Biochemist: This site on coproheme decarboxylase from Chloroflexota mixes acidic and basic side chains with aromatic rings, glycine and proline. How can an 89-residue helical minibinder cover the nonpolar parts while satisfying the charges?

Target: MPNIEYGDYVKFSFFKARPSWRLLEPSRKSQLREEFSATIQEAGDDAGSPISSFSAVGTRADVDLLLFQSAPSVEAFHATAAAINRTEAAAHFDQPHSYLSLRRKTRYRHGGGNPEVERKDKRYFIVYPMTKTRPWYALSMEERQGMMNDHFRVGHGYPGVTINTTYSFGIDDPEFVVAFETDDPSDFVSLVMDLREVPGAQFTDSETPIFTTIRMPLSEALQAIG

Starting binder: GPLALFMQNGVGKENRPAFLEFARGLLADIFAAFRERERDRGRDFSDGDLQQQLDELDAAFDEAPDDFEDAMEWIYDFIDRRLARLQAR

Here is the predicted structure of the unmutated complex.
């Protein structure tokens, strides 16, 4: 195998308010929102790895909130999770989904060497786990590369959609966690319809669940929960 | 085919001219799909717009890396930035 250079680990943490949250007095909810927000801010600051927040209220029945963190080590996610677990707020939320994944390091420079600095944050963040069929891995590397190039060609025809494929293979249940960023979800619908027509599409085993989320400050995302 | 050679041998030196032709083809294919979608939105891009992007690719191509994987990432990034500029116009 050639030497693969990996970038950051990434963590997708999904939360759902329990019925017990619904029973709390409004002033108590405000206190717990403040505790949770302060804890997340401090965890991000301590790790040097900011935590992005997204609301899934209204787009999924089983998830209210997504927290996303990118970090050079899994220990950052351990520390974040430990900090959350020490809050009183955490007793009122389930975590129905969680994905640990790994970025591949970009080997070239575009515009100054840091691709993430050149991107604008998009309003919508769409995340799903993905697994290929067994026959996919029986193909030659040339055949797989050709089909991956077909996928990339389609995706790069949508300049308003940023596609992030991360490797969960072996460190979580899916093989990949795919994250799309867009200011217009209809572009993503069109993109996916186009991808169904490329030859590599026959080798997708699973691409569910799909989480469409809205980027917003954590305080707003917590308020949206109710 | 040429993809296999690029994967095995990289895209510097002897493979460089063939890789530029591959990159120009890729840009043209992606541009055609982009143009079609923008036309559905009431925006029209010309063969001259394509030629301008091809000329810019030719001019920048010396900056493309010799390693195949890096070079493919370079090409897609190049195309992304050019199409984003066109879309913003």
């Amino acid at each position: 195998m050639p030497n693969i250079e990996y970038g950051d680990y990434v963590k997708f943490s999904f939360f759902k308010a329990r019925p017990s949250w619904r029973l709390l007095e409004p002033s108590r909810k405000s206190q717990l929102r403040e505790e949770f927000s302060a804890t997340i801010q401090e965890a991000g600051d301590d790790a040097g790895s900011p935590i992005s927040s997204f609301s899934a209220v209204g787009t999924r029945a089983d998830v209210d909130l997504l927290l996303f963190q990118s970090a050079p080590s899994v220990e950052a996610f351990h520390a974040t999770a430990a900090a959350i677990n020490r809050t009183e707020a955490a007793a009122h939320f389930d975590q129905p989904h969680s994905y640990l994944s790994l970025r591949r390091k970009t080997r070239y420079r575009h515009g100054g060497g840091n691709p993430e600095v050149e991107r604008k944050d998009k309003r919508y963040f769409i995340v799903y786990p993905m697994t290929k069929t067994r026959p996919w891995y029986a193909l030659s590397m040339e055949e797989r590369q050709g089909m991956m190039n077909d996928h990339f060609r389609v995706g790069h025809g949508y300049p308003g959609v940023t596609i992030n494929t991360t490797y969960s293979f072996g460190i979580d249940d899916p093989e990949f966690v795919v994250a799309f960023e867009t200011d217009d979800p209809s572009d993503f619908v069109s993109l996916v319809m186009d991808l169904r027509e490329v030859p590599g599409a026959q080798f997708t085993d699973s691409e569910t669940p799909i989480f469409t989320t809205i980027r917003m400050p954590l305080s707003e995302a917590l308020q949206a929960i109710g | 085919g040429p993809l296999a050679l690029f994967m095995q041998n990289g895209v510097g030196k002897e493979n460089r001219p063939a890789f530029l032709e591959f990159a120009r083809g890729l840009l043209a294919d992606i541009f055609a799909a982009f143009r079609e979608r923008e036309r559905d939105r009431g925006r029209d891009f010309s063969d001259g717009d394509l030629q301008q992007q091809l000329d810019e690719l030719d001019a920048a191509f010396d900056e493309a890396p010799d390693d195949f994987e890096d070079a493919m990432e370079w090409i897609y990034d190049f195309i992304d930035r050019r199409l984003a500029r066109l879309q913003a116009r």

Structural biologist: Every structure and outcome here is computed from modelled complexes, not measured. Residues numbered above 100 are the target's; the rest are the binder's unless I say otherwise.

Biochemist: What about serine in place of Leu3, leucine in place of Arg37 and threonine in place of Ile79?

Structural biologist: Leu3 touches Gln145, Arg37 meets Gly157, Tyr158 and Asp194, and Ile79 has no steady partner. The variant is expected to hurt badly. No reliable pose emerges, leaving the cause unclear, and the start remains the working design.

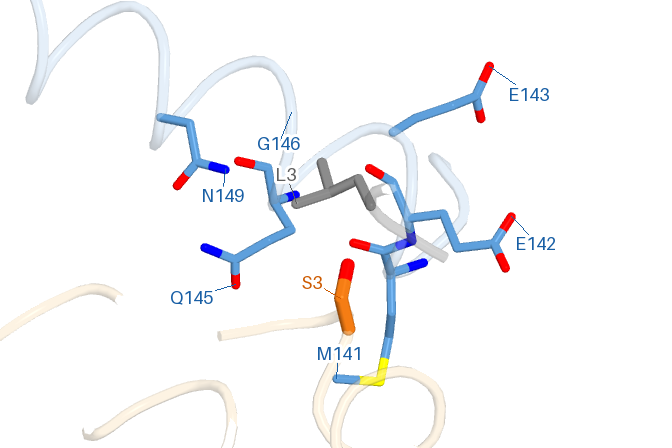
Serine in place of Leu3, overlaid on the earlier pose near Gln145, with the old side chain gray, the new orange and target residues blue. The close-ups each come from a single predicted structure, whose polar contacts are dashed; a bond that most other predictions lack is treated as absent in the text.

Biochemist: And leucine in place of Met72, with aspartate in place of Tyr76?

Structural biologist: Met72 grazes Asn149, while Tyr76 hydrogen-bonds to that residue's backbone and lies against Phe152 and His156. This pair is expected to hurt greatly. The binder has no dependable placement, plausibly because a small carboxylate cannot cover two rings.

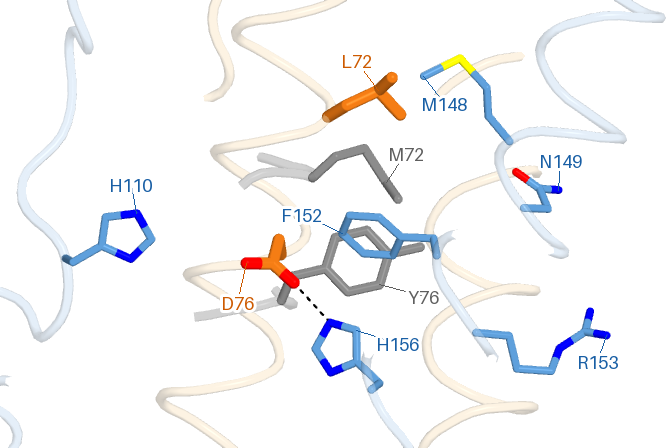
Aspartate in place of Tyr76 and leucine in place of Met72, near Asn149, Phe152 and His156.

Biochemist: Serine in place of Gly1, threonine in place of Ala33 and tyrosine in place of Phe68?

Structural biologist: Only Phe68 has a steady contact, with Gln145. These mutations are expected to help and enter the working design. Ser1 hydrogen-bonds to Glu142, Thr33 rests against Gly157 and Tyr158, and Tyr68 keeps Gln145 while hydrogen-bonding to Asn149. Arg37 also gains Ser186 and Asp187. Small polar additions seem to extend the interface, though none can be credited alone.

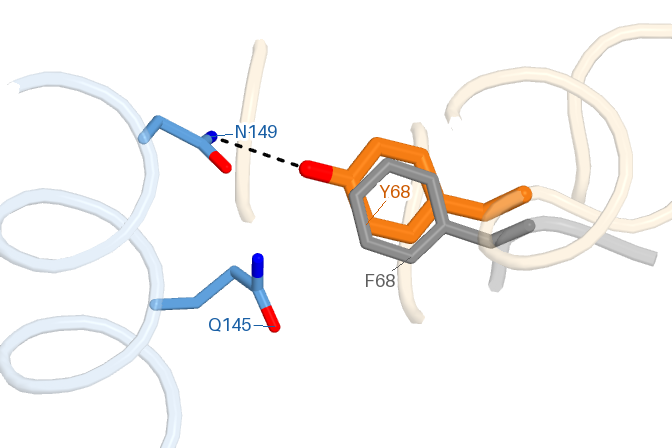
Tyrosine in place of Phe68, beside Gln145 and Asn149.

Biochemist: How about leucine in place of Ile30, tryptophan in place of Pro65 and valine in place of Trp74?

Structural biologist: Ile30 sits against Arg153 and His156; Pro65 and Trp74 touch Tyr108, Trp74 with a hydrogen bond. Replacing them is expected to hurt severely. No convincing pose remains, perhaps because two packing surfaces change shape at once.

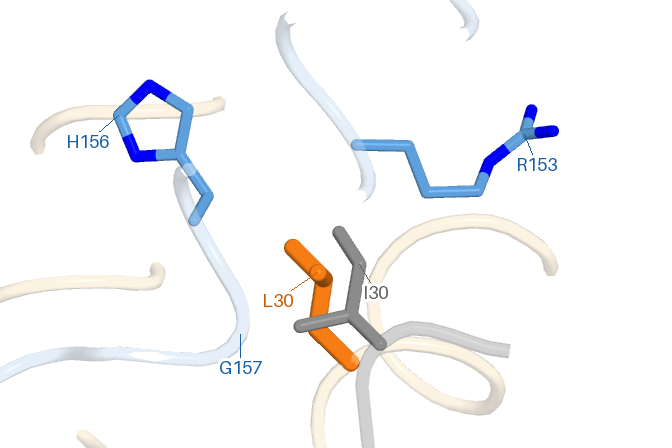
Leucine in place of Ile30, near Arg153 and His156.

Biochemist: Tyrosine in place of Leu3, with aspartate in place of Tyr76?

Structural biologist: Leu3 touches Glu142 and Gln145, and Tyr76 covers Phe152 and His156. The combination is expected to hurt greatly. The pose is uncertain in both variants carrying Asp76, which casts suspicion on that mutation without isolating it.

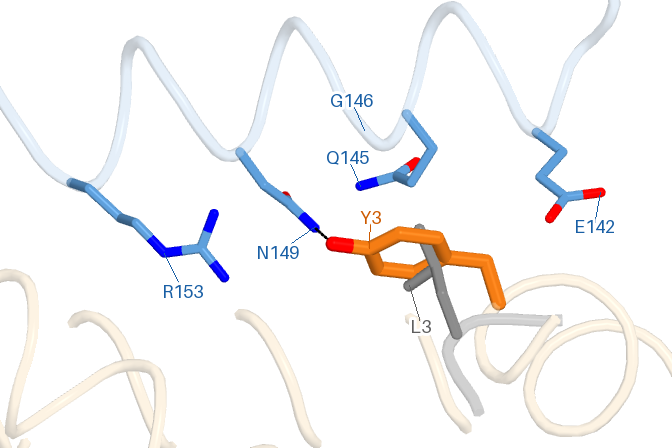
Tyrosine in place of Leu3, near Glu142 and Gln145.

Biochemist: What of lysine in place of Ser1, tryptophan in place of Arg41 and tyrosine in place of Asp77?

Structural biologist: Ser1 hydrogen-bonds to Glu142 and Asp77 to His110, while Arg41 pairs with Asp184 and Asp187. This variant is expected to hurt. Lys1 loses Glu142, Trp41 contacts both aspartates without salt bridges, Tyr77 merely leans on His110, and Arg37 releases Ser186. Added bulk apparently cannot repay the lost polar interactions.

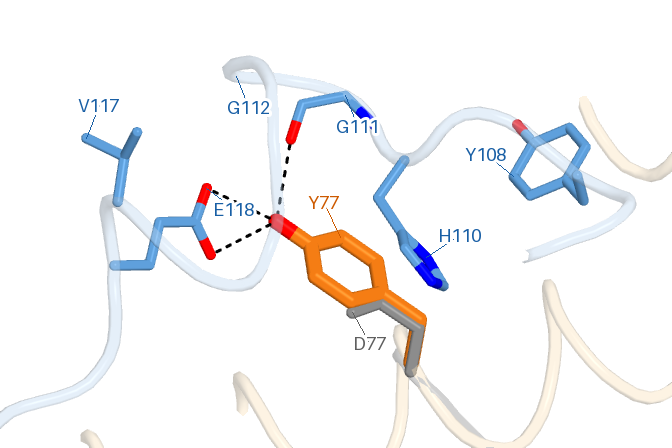
Tyrosine in place of Asp77, near Tyr108 and His110.

Biochemist: Phenylalanine in place of Leu26, alanine in place of Leu27 and histidine in place of Arg81?

Structural biologist: Leu26 touches Arg153, Leu27 has no steady partner, and Arg81 brushes His110. Together the mutations are expected to help, so they stay. Phe26 spans Asn149 and Arg153, His81 reaches Val117, and Asp29 gains a salt bridge to Arg153. Better coverage there may outweigh Arg37 losing Ser186 and Asp187.

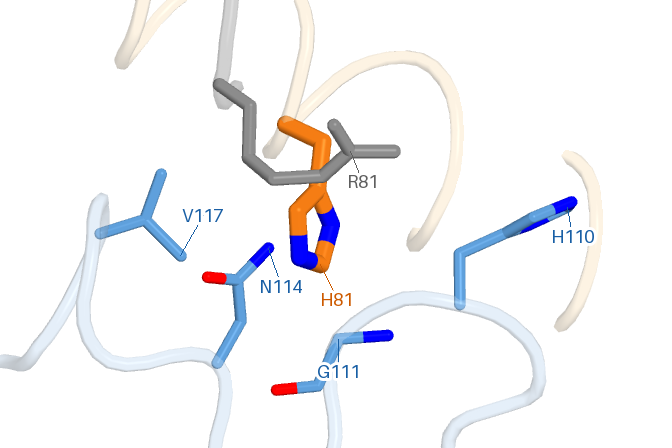
Histidine in place of Arg81, near His110 and Val117.

Biochemist: And lysine in place of Ala4, with aspartate in place of Ile30?

Structural biologist: Ala4 lies against Glu142, and Ile30 against Arg153 and His156. Both together are expected to hurt badly. Although the charges look complementary, no reliable pose results; these positions may need nonpolar packing instead.

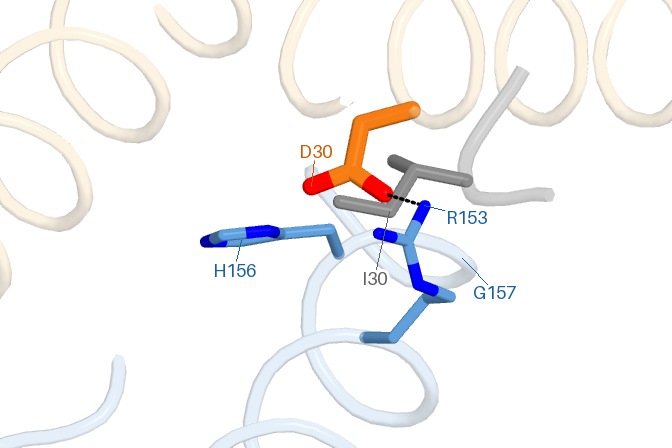
Aspartate in place of Ile30, near Arg153 and His156.

Biochemist: Arginine in place of Glu36, alone?

Structural biologist: Glu36 makes no lasting target contact. The mutation is expected to help and joins the working design. Arg36 forms a salt bridge with Asp194, while Phe34 gains Gly157 and Arg37 regains Ser186. Here one mutation earns the credit, probably because a long cation reaches an acid that glutamate would repel.

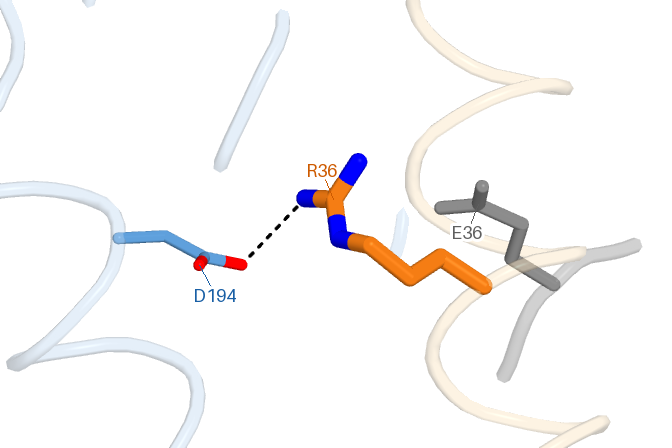
Arginine in place of Glu36, beside Asp194.

Biochemist: What about leucine in place of Phe26, asparagine in place of Arg37 and alanine in place of Asp40?

Structural biologist: Phe26 touches Asn149 and Arg153; Arg37 engages Tyr158, Ser186, Asp187 and Ser190; Asp40 has no steady partner. The changes are expected to hurt. Leu26 keeps only Arg153, Asn37 keeps only Tyr158, and Asp29 loses its salt bridge. Asparagine presumably lacks the reach and charge for arginine's network.

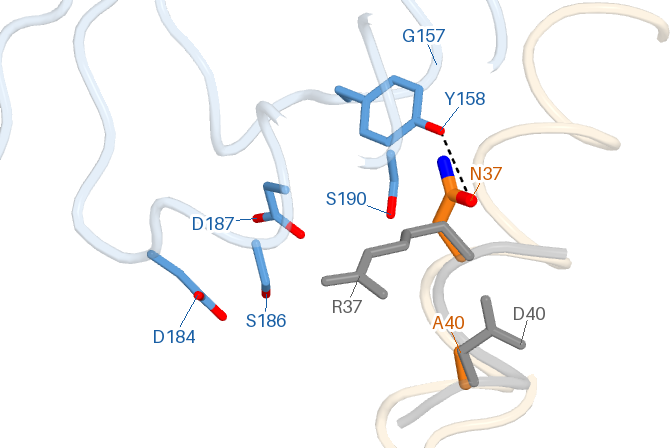
Asparagine in place of Arg37 and alanine in place of Asp40, near Tyr158 and Asp187.

Biochemist: Lysine in place of Arg41, with tyrosine in place of Gln87?

Structural biologist: Arg41 pairs with Asp184 and Asp187, and Gln87 touches Pro159. This variant is expected to help and becomes the working design. Lys41 retains the Asp187 bridge, while Tyr87 covers Pro159 and Gly160 and hydrogen-bonds to Asp187. A ring likely suits that proline-glycine loop, even though Glu38 now sits near the like-charged Asp187.

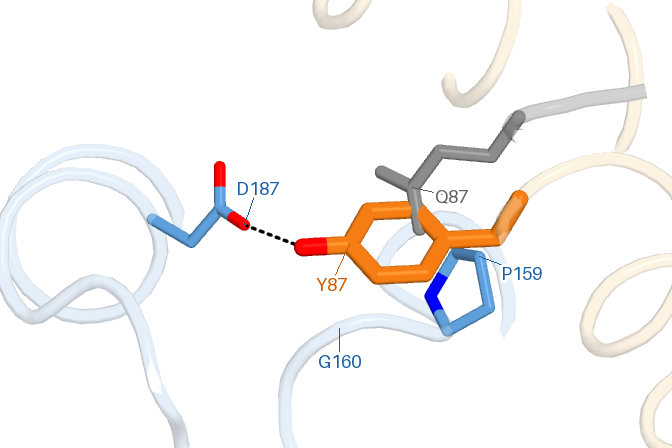
Tyrosine in place of Gln87, beside Pro159, Gly160 and Asp187.

Biochemist: Phenylalanine in place of Leu3, aspartate in place of Met7 and arginine in place of Lys41?

Structural biologist: Leu3 and Met7 touch Glu142 and Gln145, Met7 also reaches Met141, and Lys41 pairs with Asp187. The set is expected to hurt severely. Phe3 and Arg41 keep those partners, but Asp7 disengages, the binder shifts, and Ser1 and Ala4 lose Glu142. Repulsion between Asp7 and Glu142 is a plausible cause.

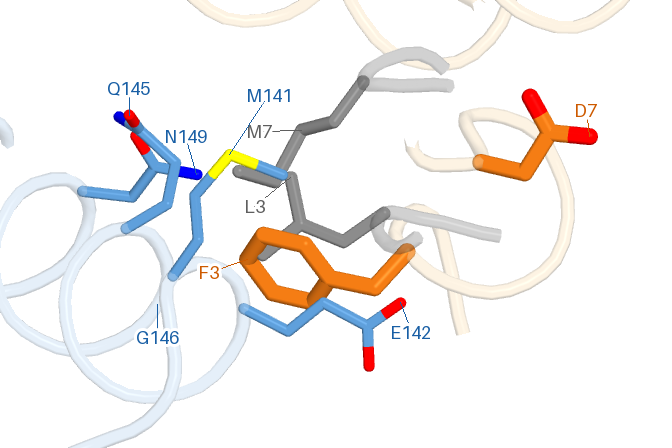
Phenylalanine in place of Leu3 and aspartate in place of Met7, near Met141, Glu142 and Gln145.

Biochemist: How about threonine in place of Ala4 and glutamate in place of Ala60?

Structural biologist: Ala4 rests on Glu142; Ala60 has no steady contact. They are expected to hurt greatly when replaced this way. Thr4 only grazes Glu142, and Glu60 His110. Leu3 loses Gln145, Ile30 loses His156 and Thr33 loses Gly157, although contacts appear at Phe152 and Tyr158. Threonine may crowd the first helix, but the contacts hardly explain so large an effect.

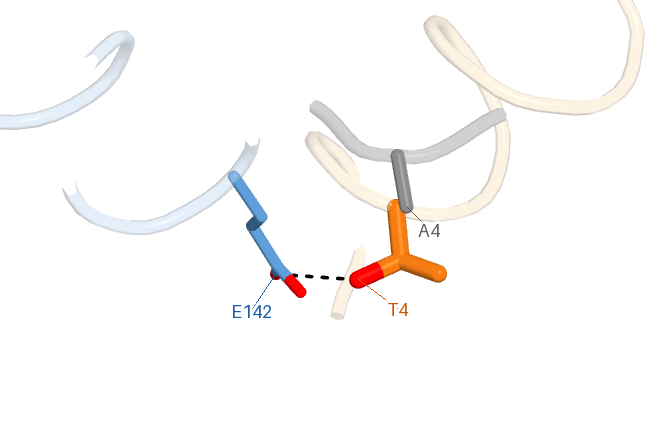
Threonine in place of Ala4, beside Glu142.

Biochemist: Tyrosine in place of Ile30, with glutamine in place of Arg37?

Structural biologist: Ile30 touches Arg153 and His156, and Arg37 holds Tyr158, Ser186, Asp187 and Ser190. This is expected to hurt badly. No trustworthy pose forms; tyrosine may be too bulky, and glutamine cannot make the salt bridge.

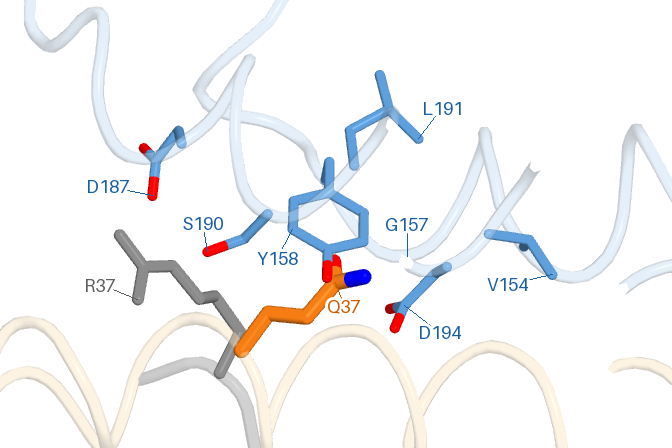
Glutamine in place of Arg37, overlaid on the earlier pose near Tyr158, Asp187 and Ser190.

Biochemist: And methionine in place of Phe34, with glutamine in place of Glu69?

Structural biologist: Phe34 covers Gly157 and Pro159, while Glu69 brushes the target's Asn3 and Arg107. The pair is expected to hurt. Met34 keeps only Pro159, Gln69 meets the target's Pro2, and Leu3 and Met7 lose contacts despite gains along the second helix. Losing the flat ring might tilt the binder.

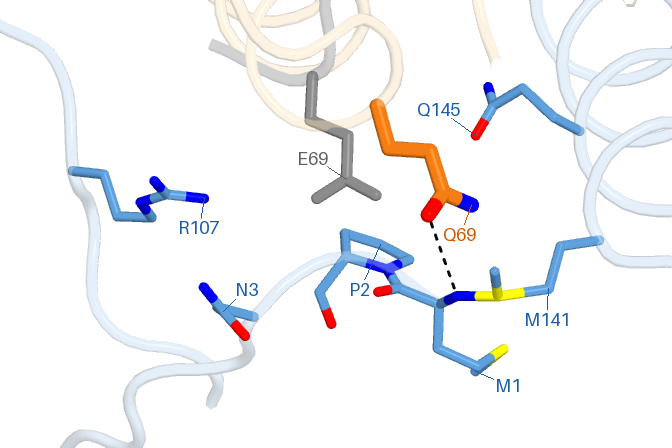
Glutamine in place of Glu69, near the target's Pro2, Asn3 and Arg107.

Biochemist: Which design is best overall?

Structural biologist: The working design, carrying Ser1, Phe26, Ala27, Thr33, Arg36, Lys41, Tyr68, His81 and Tyr87, has a confidently modelled interface and is predicted to be far better than the start.

Final binder: SPLALFMQNGVGKENRPAFLEFARGFAADIFATFRRRERDKGRDFSDGDLQQQLDELDAAFDEAPDDYEDAMEWIYDFIDHRLARLYAR

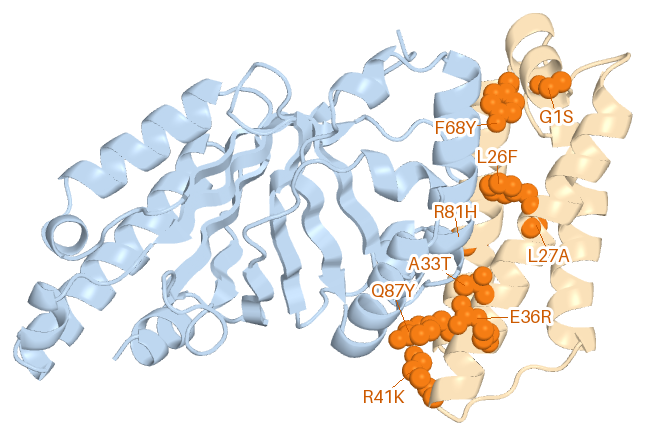
The final complex, with the target pale blue, the binder pale orange and side chains changed from the start as orange spheres.

Biochemist: So what does this target want?

Structural biologist: The predictions favor nonpolar and aromatic packing from Asn149 to Gly160, supplied by Phe26, Ile30, Phe34, Tyr76 and Tyr87. They favor cations at 36, 37 and 41 facing Asp194 and Asp187, acids at 29, 70 and 73 facing target arginines, and hydrogen-bonding groups at 1, 68 and 77. Near Glu142, they prefer nonpolar Leu3 and Met7 with a small Ala4. They disfavor aspartate at 7, 30 or 76, reshaping Ile30 or the packing around Tyr108, and replacing Arg37, though each warning rests on mutations made in combination.